# Design review: a nanobody against a Toprim domain-containing protein

The target is a Toprim domain-containing protein from Candidatus Bathyarchaeota archaeon, and the binder is a nanobody.

Target sequence: MSLQERLESLMHLLELLAEESDKGLPIIVEGRRDEEALRKLGIRGSVVLSKNFGRSLVDVVDYVQRLGDEAIILVDFDRRGQEWAMNLARNLESAGVTANLQFWREFMHVAGRWVKDVEGIPSFIETLKRKVNRF

Starting nanobody sequence: EVQLVESGGGLVQPGGSLRLSCAASGRTSNIFAVGWFRQAPGKGRELVASIGRRINITYYPDSVEGRFTISRDNAKRMVYLQMNSLRAEDTAVYYCAAKSSRSPSDYTVYWGQGTQVTVSS

A model of the two together, with the target as the first chain:
């Protein structure tokens, strides 16, 4: 996958993510800086912080469950984040909430070699833009 | 399919300004990016600005950065190009283009018919 293809895929993934967020699907990220990155990119829907101070896994699941029956998981792309994503997904499913990991897998595939988390996506996009010069 | 119609072109003096508009119609739900291109006589098409449909990502080449601004109004299905401090070398036919896809790895580009911008000294 070329740098041009990565930039195009990232832009398209973000547009699809924004569409699902506008439909009301909450996005679960780890921390406030991940949420800030999503807002900078134009994501406007509900964002849930999974590693907020004083909040347990049970608290996160209970809160998400009250929002609806599906949530998008978009946590860190490293090994620790993968373990957290699986744990969170299992607990959401047990509570009757569909755990959507598709965006997490796609972002990790396209950008995971360069960024460790959602916080890093805006700067990675700026880096790609400097290295490609086409639409 | 997607149809794009440009408007707002015309004759302007150097240092002047113009605002181009791009109206999109048809199956626009899968558009994820829109760009403005220009083509001077005897030259290839050159990207001068692009913007995401929902996301806040813009691009400008060095030749127009600081002078051109792309913007969007998604409710009206409109994309605009504000061109300031125009120069003779900005003379070209300006085209709106839209990238549309249901998949991250495959997309179609739709083109408008173009609008002429002439900057005459």
């Amino acid at each position: 996958m070329s740098l041009q293809e990565r930039l195009e895929s990232l832009m398209h993934l973000l547009e699809l993510l924004a569409e699902e967020s506008d439909k009301g699907l909450p996005i679960i990220v780890e921390g406030r800086r991940d949420e800030e990155a999503l807002r900078k990119l134009g994501i406007r829907g509900s964002v849930v912080l999974s590693k907020n101070f004083g909040r347990s896994l049970v608290d996160v699941v209970d809160y998400v469950q009250r929002l609806g029956d599906e949530a998008i998981i978009l946590v860190d792309f490293d090994r620790r984040g993968q373990e957290w994503a699986m744990n969170l997904a299992r607990n959401l499913e047990s509570a009757g909430v569909t755990a959507n990991l598709q965006f997490w897998r796609e972002f990790m595939h396209v950008a995971g070699r360069w960024v460790k988390d959602v916080e890093g996506i805006p700067s990675f996009i700026e880096t790609l833009k400097r290295k490609v010069n086409r639409f | 399919e997607v149809q794009l119609v440009e408007s707002g072109g015309g004759l302007v003096q150097p240092g002047g300004s113009l605002r181009l508009s791009c109206a999109a119609s048809g199956r626009t739900s899968n558009i994820f990016a829109v760009g403005w291109f220009r083509q001077a006589p005897g030259k290839g098409r050159e990207l001068v600005a692009s913007i995401g449909r929902r996301i806040n990502i813009t691009y400008y080449p060095d030749s127009v950065e600081g002078r051109f601004t792309i913007s969007r109004d998604n409710a009206k299905r409109m994309v605009y190009l504000q061109m300031n401090s125009l120069r003779a070398e900005d003379t070209a036919v300006y085209y709106c283009a839209a990238k549309s896809s249901r998949s991250p790895s495959d997309y179609t580009v739709y083109w408008g018919q173009g609008t002429q911008v002439t900057v005459s000294s």

Every structure and every outcome described here is computed, not measured in a laboratory. Residues are numbered sequentially along each chain.

## 1. Pro104 and Asp106

Two changes in CDR3 come together: leucine in place of Pro104 and glycine in place of Asp106. In the starting nanobody, Pro104 packs against the target's Leu13, while Asp106 has no steady partner on the target.

By the model, the double change is far more likely to bind, and it becomes the parent. Leu104 now reaches the target's Leu13, Leu16, Gln102, Phe103 and Glu106, and its backbone hydrogen-bonds to His12. Gly106 only grazes His12. The larger greasy contact made by leucine probably helps, though the two changes are not separated.

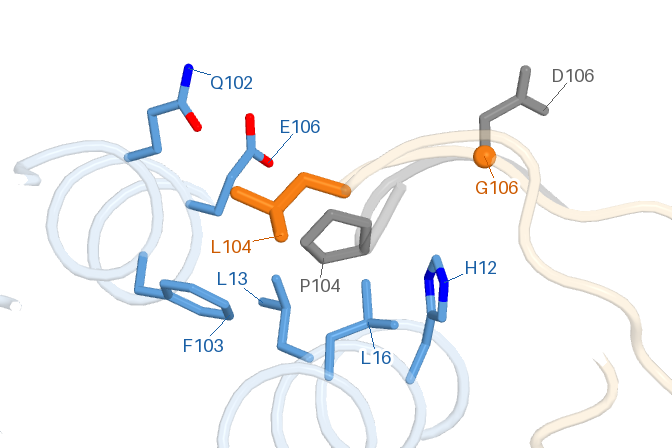
Leucine in place of Pro104 and glycine in place of Asp106, with the old side chains gray, the new ones orange and the target's His12, Leu13, Leu16, Gln102, Phe103 and Glu106 blue. Only one of the repeated predictions is pictured each time, with dashes for its possible hydrogen bonds; only those that persist from model to model count as bonds in the text.

## 2. Gly52

This round puts tyrosine in place of Gly52 in CDR2. With no side chain, the glycine makes only slight contact with the target's Glu15.

The change ranks higher and is carried forward as the new parent. Tyr52 packs against the target's Met11 and Glu15, and the binder's neighboring Arg54 gains a salt bridge with Glu15. A likely reason is that an aromatic ring covers target surface that glycine leaves open.

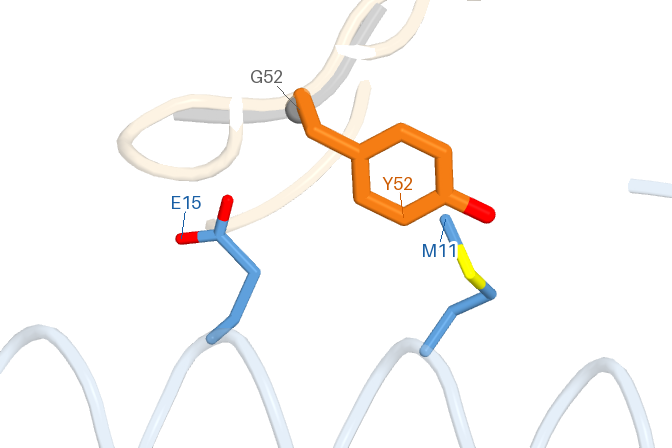
Tyrosine in place of Gly52, beside the target's Met11 and Glu15.

## 3. Tyr52, Arg54 and Leu104

Three changes are made at once: phenylalanine in place of Tyr52, asparagine in place of Arg54, and proline in place of Leu104. In the parent, Tyr52 covers the target's Met11 and Glu15. Arg54 forms salt bridges with Glu15 and Glu19 and also packs on Ala18. Leu104 fills the patch around the target's Leu13 and Leu16.

The combination is predicted to be strongly deleterious, so the parent stands. The model no longer settles on a trustworthy interface, leaving no new contacts to interpret. Losing arginine's positive charge beside acidic residues and leucine's greasy bulk could both contribute, but their shares are unknown.

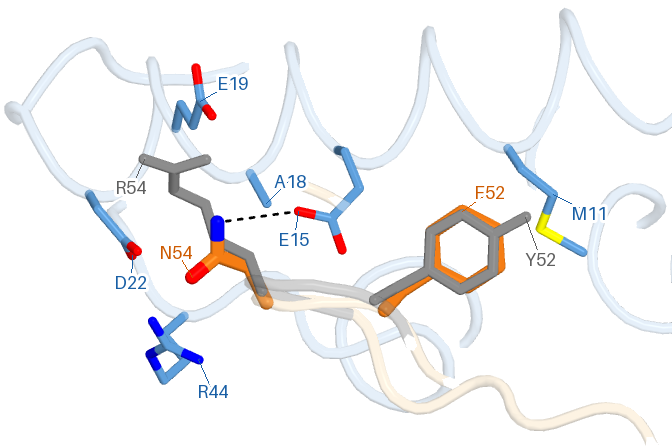
Asparagine in place of Arg54 and phenylalanine in place of Tyr52, with the target's Met11, Glu15, Ala18, Glu19, Asp22 and Arg44.

## 4. Phe32, Val34 and Ser105

Here tyrosine replaces Phe32 and threonine replaces Val34, both in CDR1, while threonine replaces Ser105 in CDR3. Phe32 packs on the target's His12 and Glu15. Val34 lightly meets Phe135, and Ser105 lightly meets His12 and Glu106.

The trio ranks lower, and the parent is kept. Tyr32 holds the same two target residues as phenylalanine did, and the binder's Lys99 even gains a salt bridge with the target's Glu8. Against that, the binder's Ser101 loses its hydrogen bond to His12, and Leu104 loses Phe103. Which change is responsible cannot be told from this round.

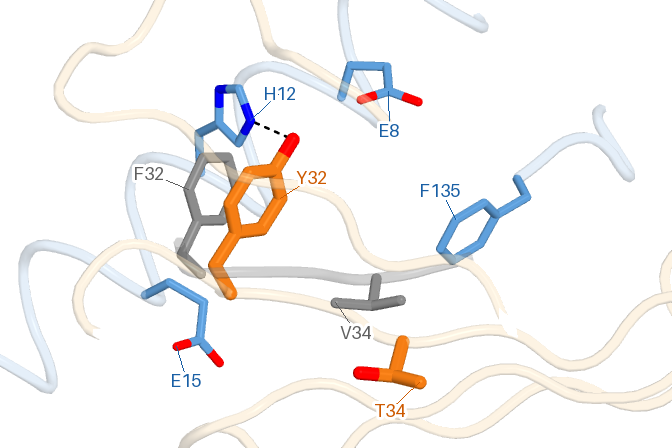
Tyrosine in place of Phe32 and threonine in place of Val34, with the target's Glu8, His12, Glu15 and Phe135.

## 5. Tyr52 alone

Methionine takes the place of Tyr52 in CDR2, where the tyrosine packs on the target's Met11 and Glu15.

The predicted effect is neutral, and the parent does not change. Met52 packs on the same two target residues. This suggests that a long, flexible greasy side chain can cover this spot about as well as an aromatic one.

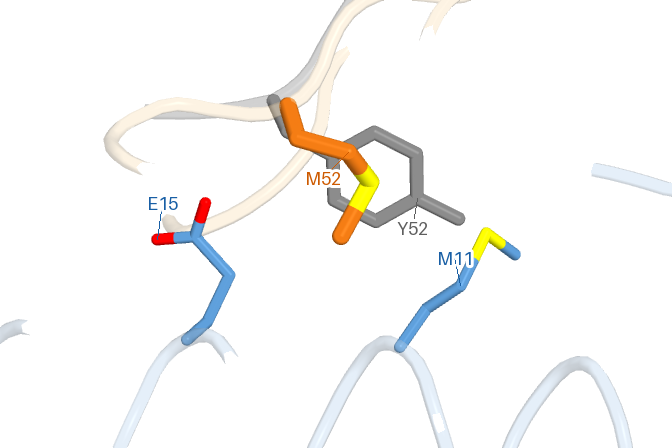
Methionine in place of Tyr52, near the target's Met11 and Glu15.

## 6. Ala97

Glycine replaces Ala97, at the start of CDR3. The alanine makes only a light contact with the target's Phe135.

Binding is predicted to be about as likely as before, so the parent remains. Gly97 keeps a similarly light contact with Phe135. Removing one small methyl group probably costs little where the contact was slight to begin with.

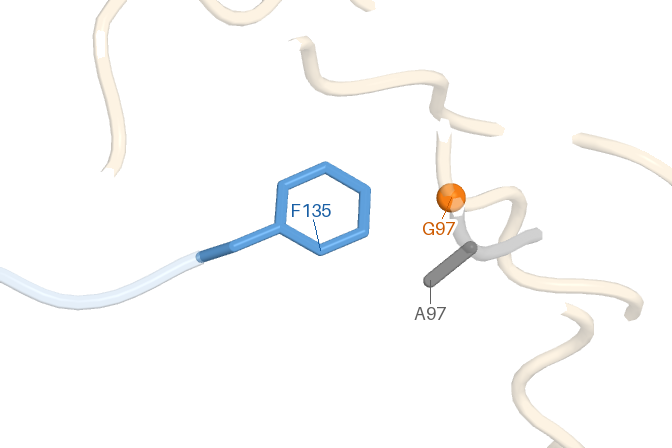
Glycine in place of Ala97, next to the target's Phe135.

## 7. Ala33 and Ser103

Two glycines go in together, one in place of Ala33 in CDR1 and one in place of Ser103 in CDR3. Ala33 packs on the target's Phe135, and Ser103 hydrogen-bonds to His12 through its backbone.

The pair is predicted to be beneficial and becomes the parent. Gly103 keeps the backbone hydrogen bond, which needs no side chain, while Gly33 touches Phe135 less. The binder's Asn56 now packs on the target's Leu41, yet Leu104 gives up Leu13, Phe103 and Glu106. These mixed contacts do not explain the gain.

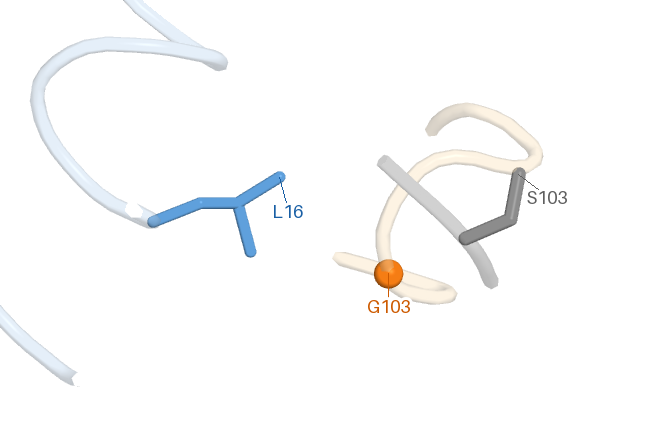
Glycine in place of Ser103, with the target's Leu16.

## 8. Arg54 and Ser101

Tyrosine replaces Arg54 in CDR2, and aspartate replaces Ser101 in CDR3. Arg54 forms salt bridges with the target's Glu15, Glu19 and Asp22, while Ser101 hydrogen-bonds to His12.

By the model, this version is far less likely to bind, and it is dropped. Tyr54 still packs on Glu15, Ala18 and Glu19, but it cannot form the salt bridges. Asp101 keeps the His12 hydrogen bond and touches Leu16, yet sits near Glu19, which carries the same charge. Both changes make the binder more negative beside an acidic surface, a plausible cause of the loss.

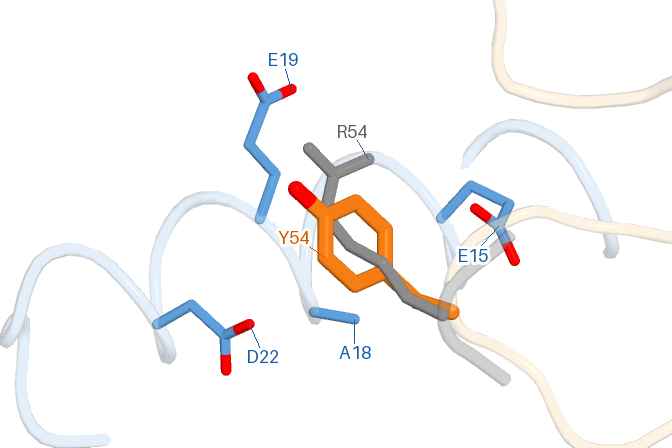
Tyrosine in place of Arg54, with the target's Glu15, Ala18, Glu19 and Asp22.

## 9. Ser101 to a positive charge

Arginine is placed at Ser101, the CDR3 position that hydrogen-bonds to the target's His12.

It ranks lower than the parent, which stays in place. Arg101 does form a salt bridge with the target's Glu19 and packs on His12 and Leu16, but the serine's hydrogen bond is gone and the binder's Tyr107 no longer packs on His12. The contacts gained look favorable, so they do not account for the result.

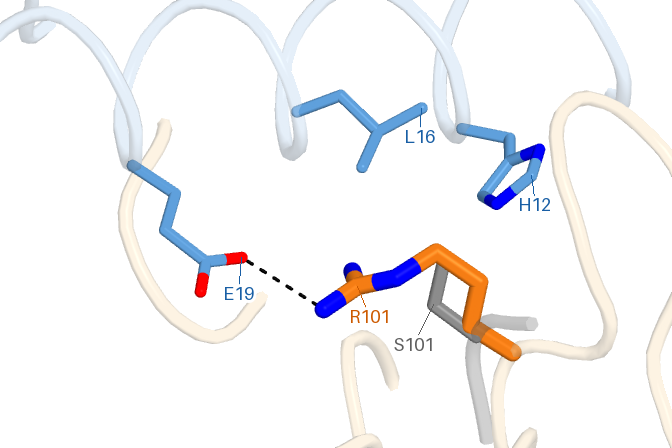
Arginine in place of Ser101, with the target's His12, Leu16 and Glu19.

## 10. Val34 and Arg53

Threonine replaces Val34 in CDR1, and leucine replaces Arg53 in CDR2. Val34 sits lightly against the target's Phe135. Arg53 holds Glu15 through a backbone hydrogen bond.

Together they make no real difference to the prediction, and the parent is retained. Thr34 still touches Phe135 lightly, and Leu53 preserves the backbone hydrogen bond. The arginine side chain seems to matter little here, probably because the bond to the target comes from the backbone.

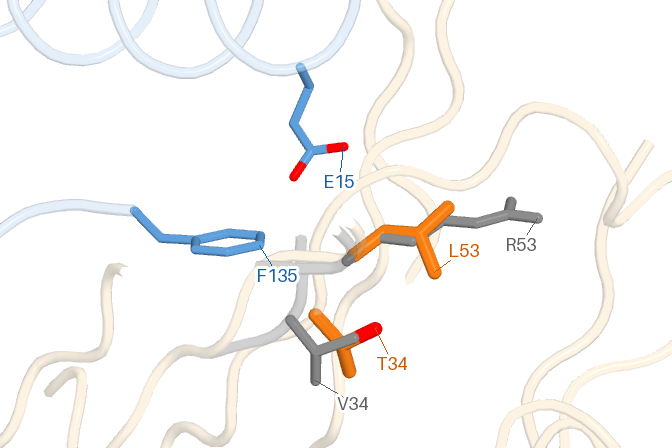
Leucine in place of Arg53 and threonine in place of Val34, with the target's Glu15 and Phe135.

## 11. Phe32, Val34 and Val109

Tyrosine in place of Phe32 and threonine in place of Val34 return, now joined by glutamate in place of Val109 in CDR3. Phe32 packs on the target's His12 and Glu15, Val34 lightly touches Phe135, and Val109 has no steady target contact.

This set is predicted to stabilize the complex, and it becomes the parent. Glu109 forms a salt bridge with the target's Arg134, although it also lies near the like-charged Glu8. The binder's Lys99 gains a salt bridge with Glu8. The new charge pairing is a reasonable explanation, but glutamate was not tried alone.

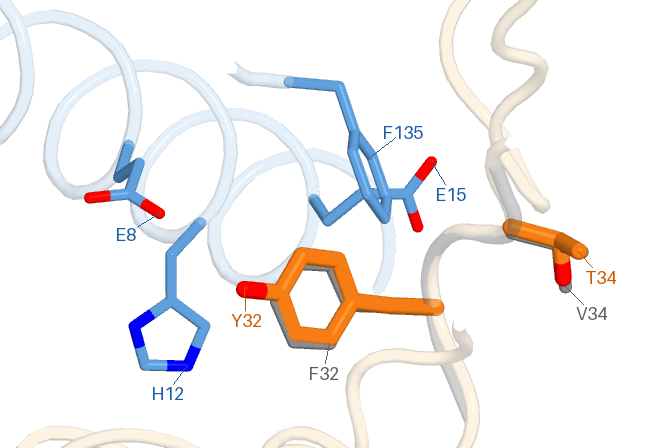
Tyrosine in place of Phe32 and threonine in place of Val34, with the target's Glu8, His12, Glu15 and Phe135.

## 12. Ser50 and Leu104

Threonine replaces Ser50 in CDR2, and phenylalanine replaces Leu104 in CDR3. Ser50 packs on the target's Phe135; Leu104 packs on Leu16 and Gln102.

The model sees no meaningful difference, so the parent carries on. Thr50 keeps its contact with Phe135. Phe104 spreads further, adding the target's Leu13, Phe103 and Glu106, but the extra reach brings no predicted advantage. Both greasy side chains appear to suit this patch.

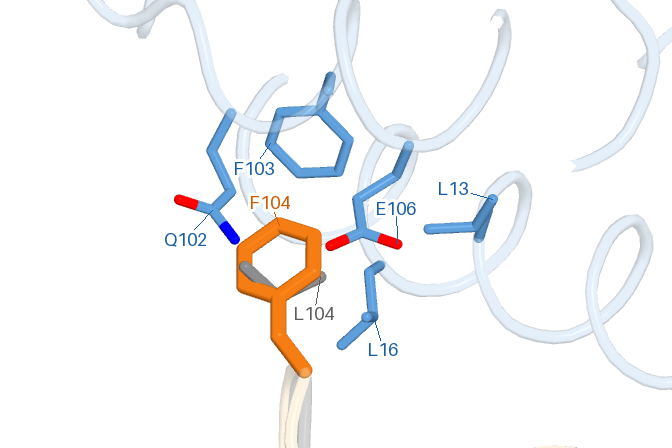
Phenylalanine in place of Leu104, with the target's Leu13, Leu16, Gln102, Phe103 and Glu106.

## 13. Tyr59

Arginine replaces Tyr59 in CDR2, where the tyrosine packs on the target's Lys129.

The change is predicted to be neutral and is not adopted. Arg59 still packs on Lys129 and hydrogen-bonds to the backbone of Lys129, Val132 and Arg134, while the binder's Ile57 loses its contact with Lys129. The new hydrogen bonds may be offset by placing a positive charge in a positively charged neighborhood.

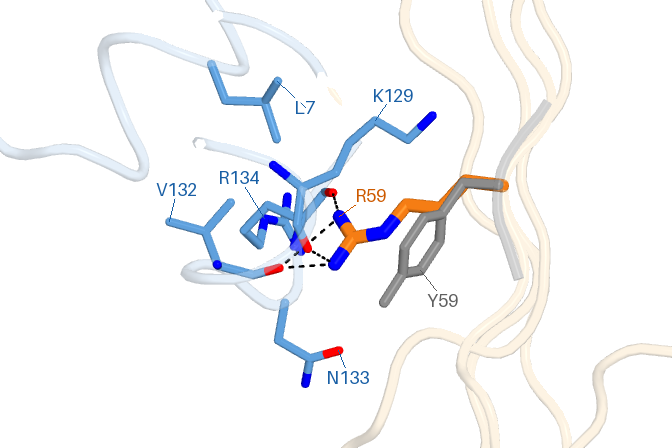
Arginine in place of Tyr59, with the target's Leu7, Lys129, Val132, Asn133 and Arg134.

## 14. Asn56 and Ala97

Aspartate replaces Asn56 in CDR2, and leucine replaces Ala97 in CDR3. Asn56 shares a backbone hydrogen bond with the target's Leu41 and packs on Leu41 and Gly42. Ala97 packs on Phe135.

The pair is predicted to destabilize the complex, and the parent is kept. Asp56 retains the backbone bond and gains a salt bridge with the target's Arg44, but its packing is lost. Leu97 still meets Phe135. Elsewhere, the binder's framework residues Arg45 and Leu47 lose their backbone hydrogen bonds to the target's Asn133. The bulkier Leu97 may disturb the fit, but the two changes are not separated.

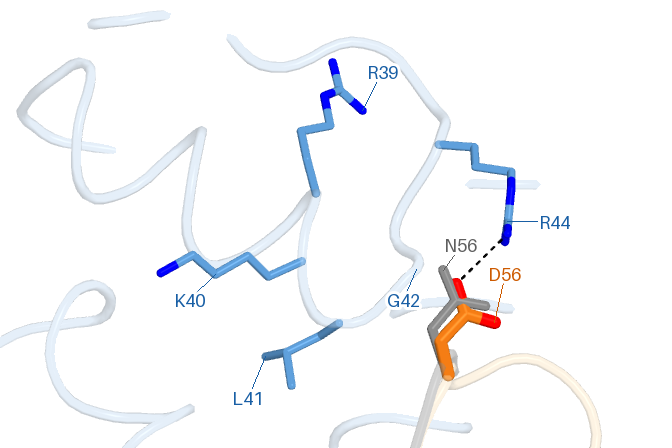
Aspartate in place of Asn56, with the target's Arg39, Lys40, Leu41, Gly42 and Arg44.

## 15. Arg53 and Ser101

Tyrosine replaces Arg53 in CDR2, and arginine again replaces Ser101 in CDR3. Arg53 makes its backbone hydrogen bond to the target's Glu15, and Ser101 bonds to His12.

This combination ranks far lower, leaving the parent as it was. Tyr53 keeps the backbone bond. Arg101 pairs with the target's Glu19 but comes close to the like-charged Lys23, and the His12 bond is lost. The framework bonds to Asn133 disappear too. Arginine at 101 also fell short by itself, so it probably contributes here; tyrosine's share is unclear.

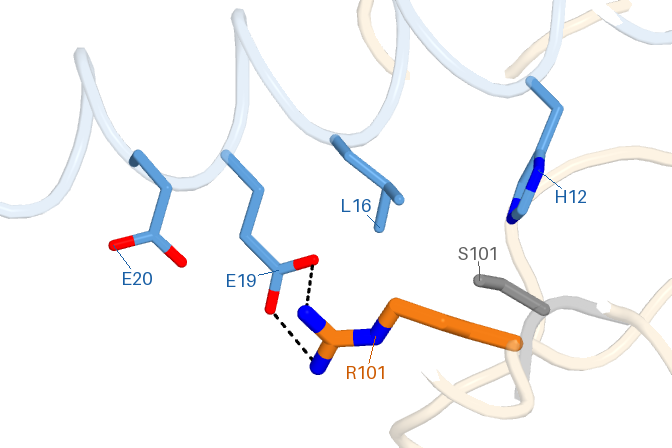
Arginine in place of Ser101, with the target's His12, Leu16, Glu19 and Glu20.

## 16. Thr34 and Arg53

Isoleucine replaces Thr34 in CDR1, and glutamate replaces Arg53 in CDR2. Thr34 lightly touches the target's Phe135, and Arg53 hydrogen-bonds to Glu15 through its backbone.

The predicted effect is strongly negative, and the parent is unchanged. Ile34 keeps its light touch, but Glu53 has no steady contact with the target, and the framework bonds to Asn133 are lost again. Repulsion between Glu53 and the target's acidic Glu15 is a likely factor, though isoleucine's part is untested.

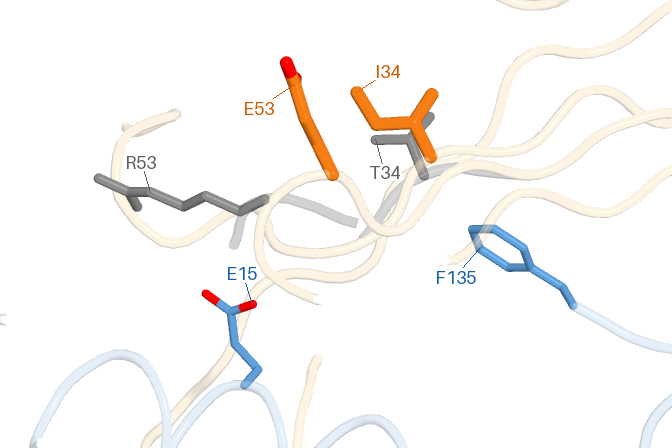
Glutamate in place of Arg53 and isoleucine in place of Thr34, with the target's Glu15 and Phe135.

## The final design

The best design overall is the parent set in round 11, which ranks far higher than the starting nanobody.

Final nanobody sequence: EVQLVESGGGLVQPGGSLRLSCAASGRTSNIYGTGWFRQAPGKGRELVASIYRRINITYYPDSVEGRFTISRDNAKRMVYLQMNSLRAEDTAVYYCAAKSSRGLSGYTEYWGQGTQVTVSS

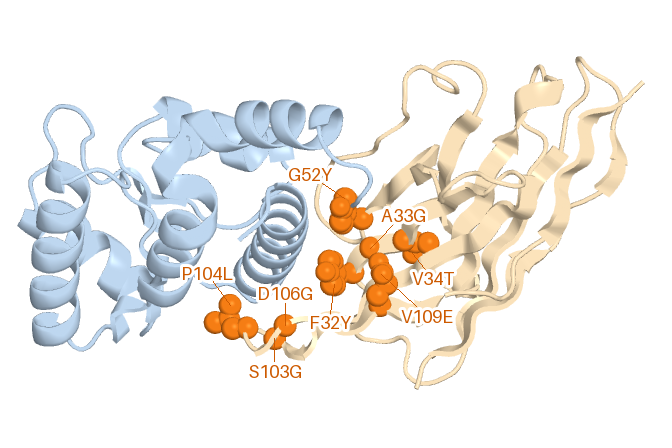
The whole final complex, with the target pale blue, the binder pale orange and the side chains that differ from the start shown as orange spheres.

## What this target wants from a binder

The predictions favor a binder that answers the target's acidic helix with positive charge and its greasy patches with well-fitted bulk. Arg54 is the clearest charged anchor, facing the target's Glu15, Glu19 and Asp22. Both replacements tried there came in combinations that ranked far lower, so keeping arginine is the safer choice, if not a proven need.

Position 104 favors a greasy side chain: leucine and phenylalanine score alike, while proline appears only in weaker versions. Position 52 favors a side chain that covers the target's Met11 and Glu15, either tyrosine or methionine. Position 32 accepts phenylalanine or tyrosine against His12 and Glu15.

Near the target's His12, small residues look best. Serine at 101 outranks arginine, and aspartate came with a large loss in a paired change. Glycine at 103 is compatible with the backbone bond. At 53, leucine is tolerated, but glutamate is a poor bet beside Glu15.

At the target's C-terminal end, Phe135 is met by small residues at 50 and 97, and Lys99 and Glu109 form salt bridges with Glu8 and Arg134. Glutamate at 109 is promising but unisolated. Above all, the predictions advise against adding negative charge near the acidic helix, and against assuming that a new salt bridge will pay for a lost fit.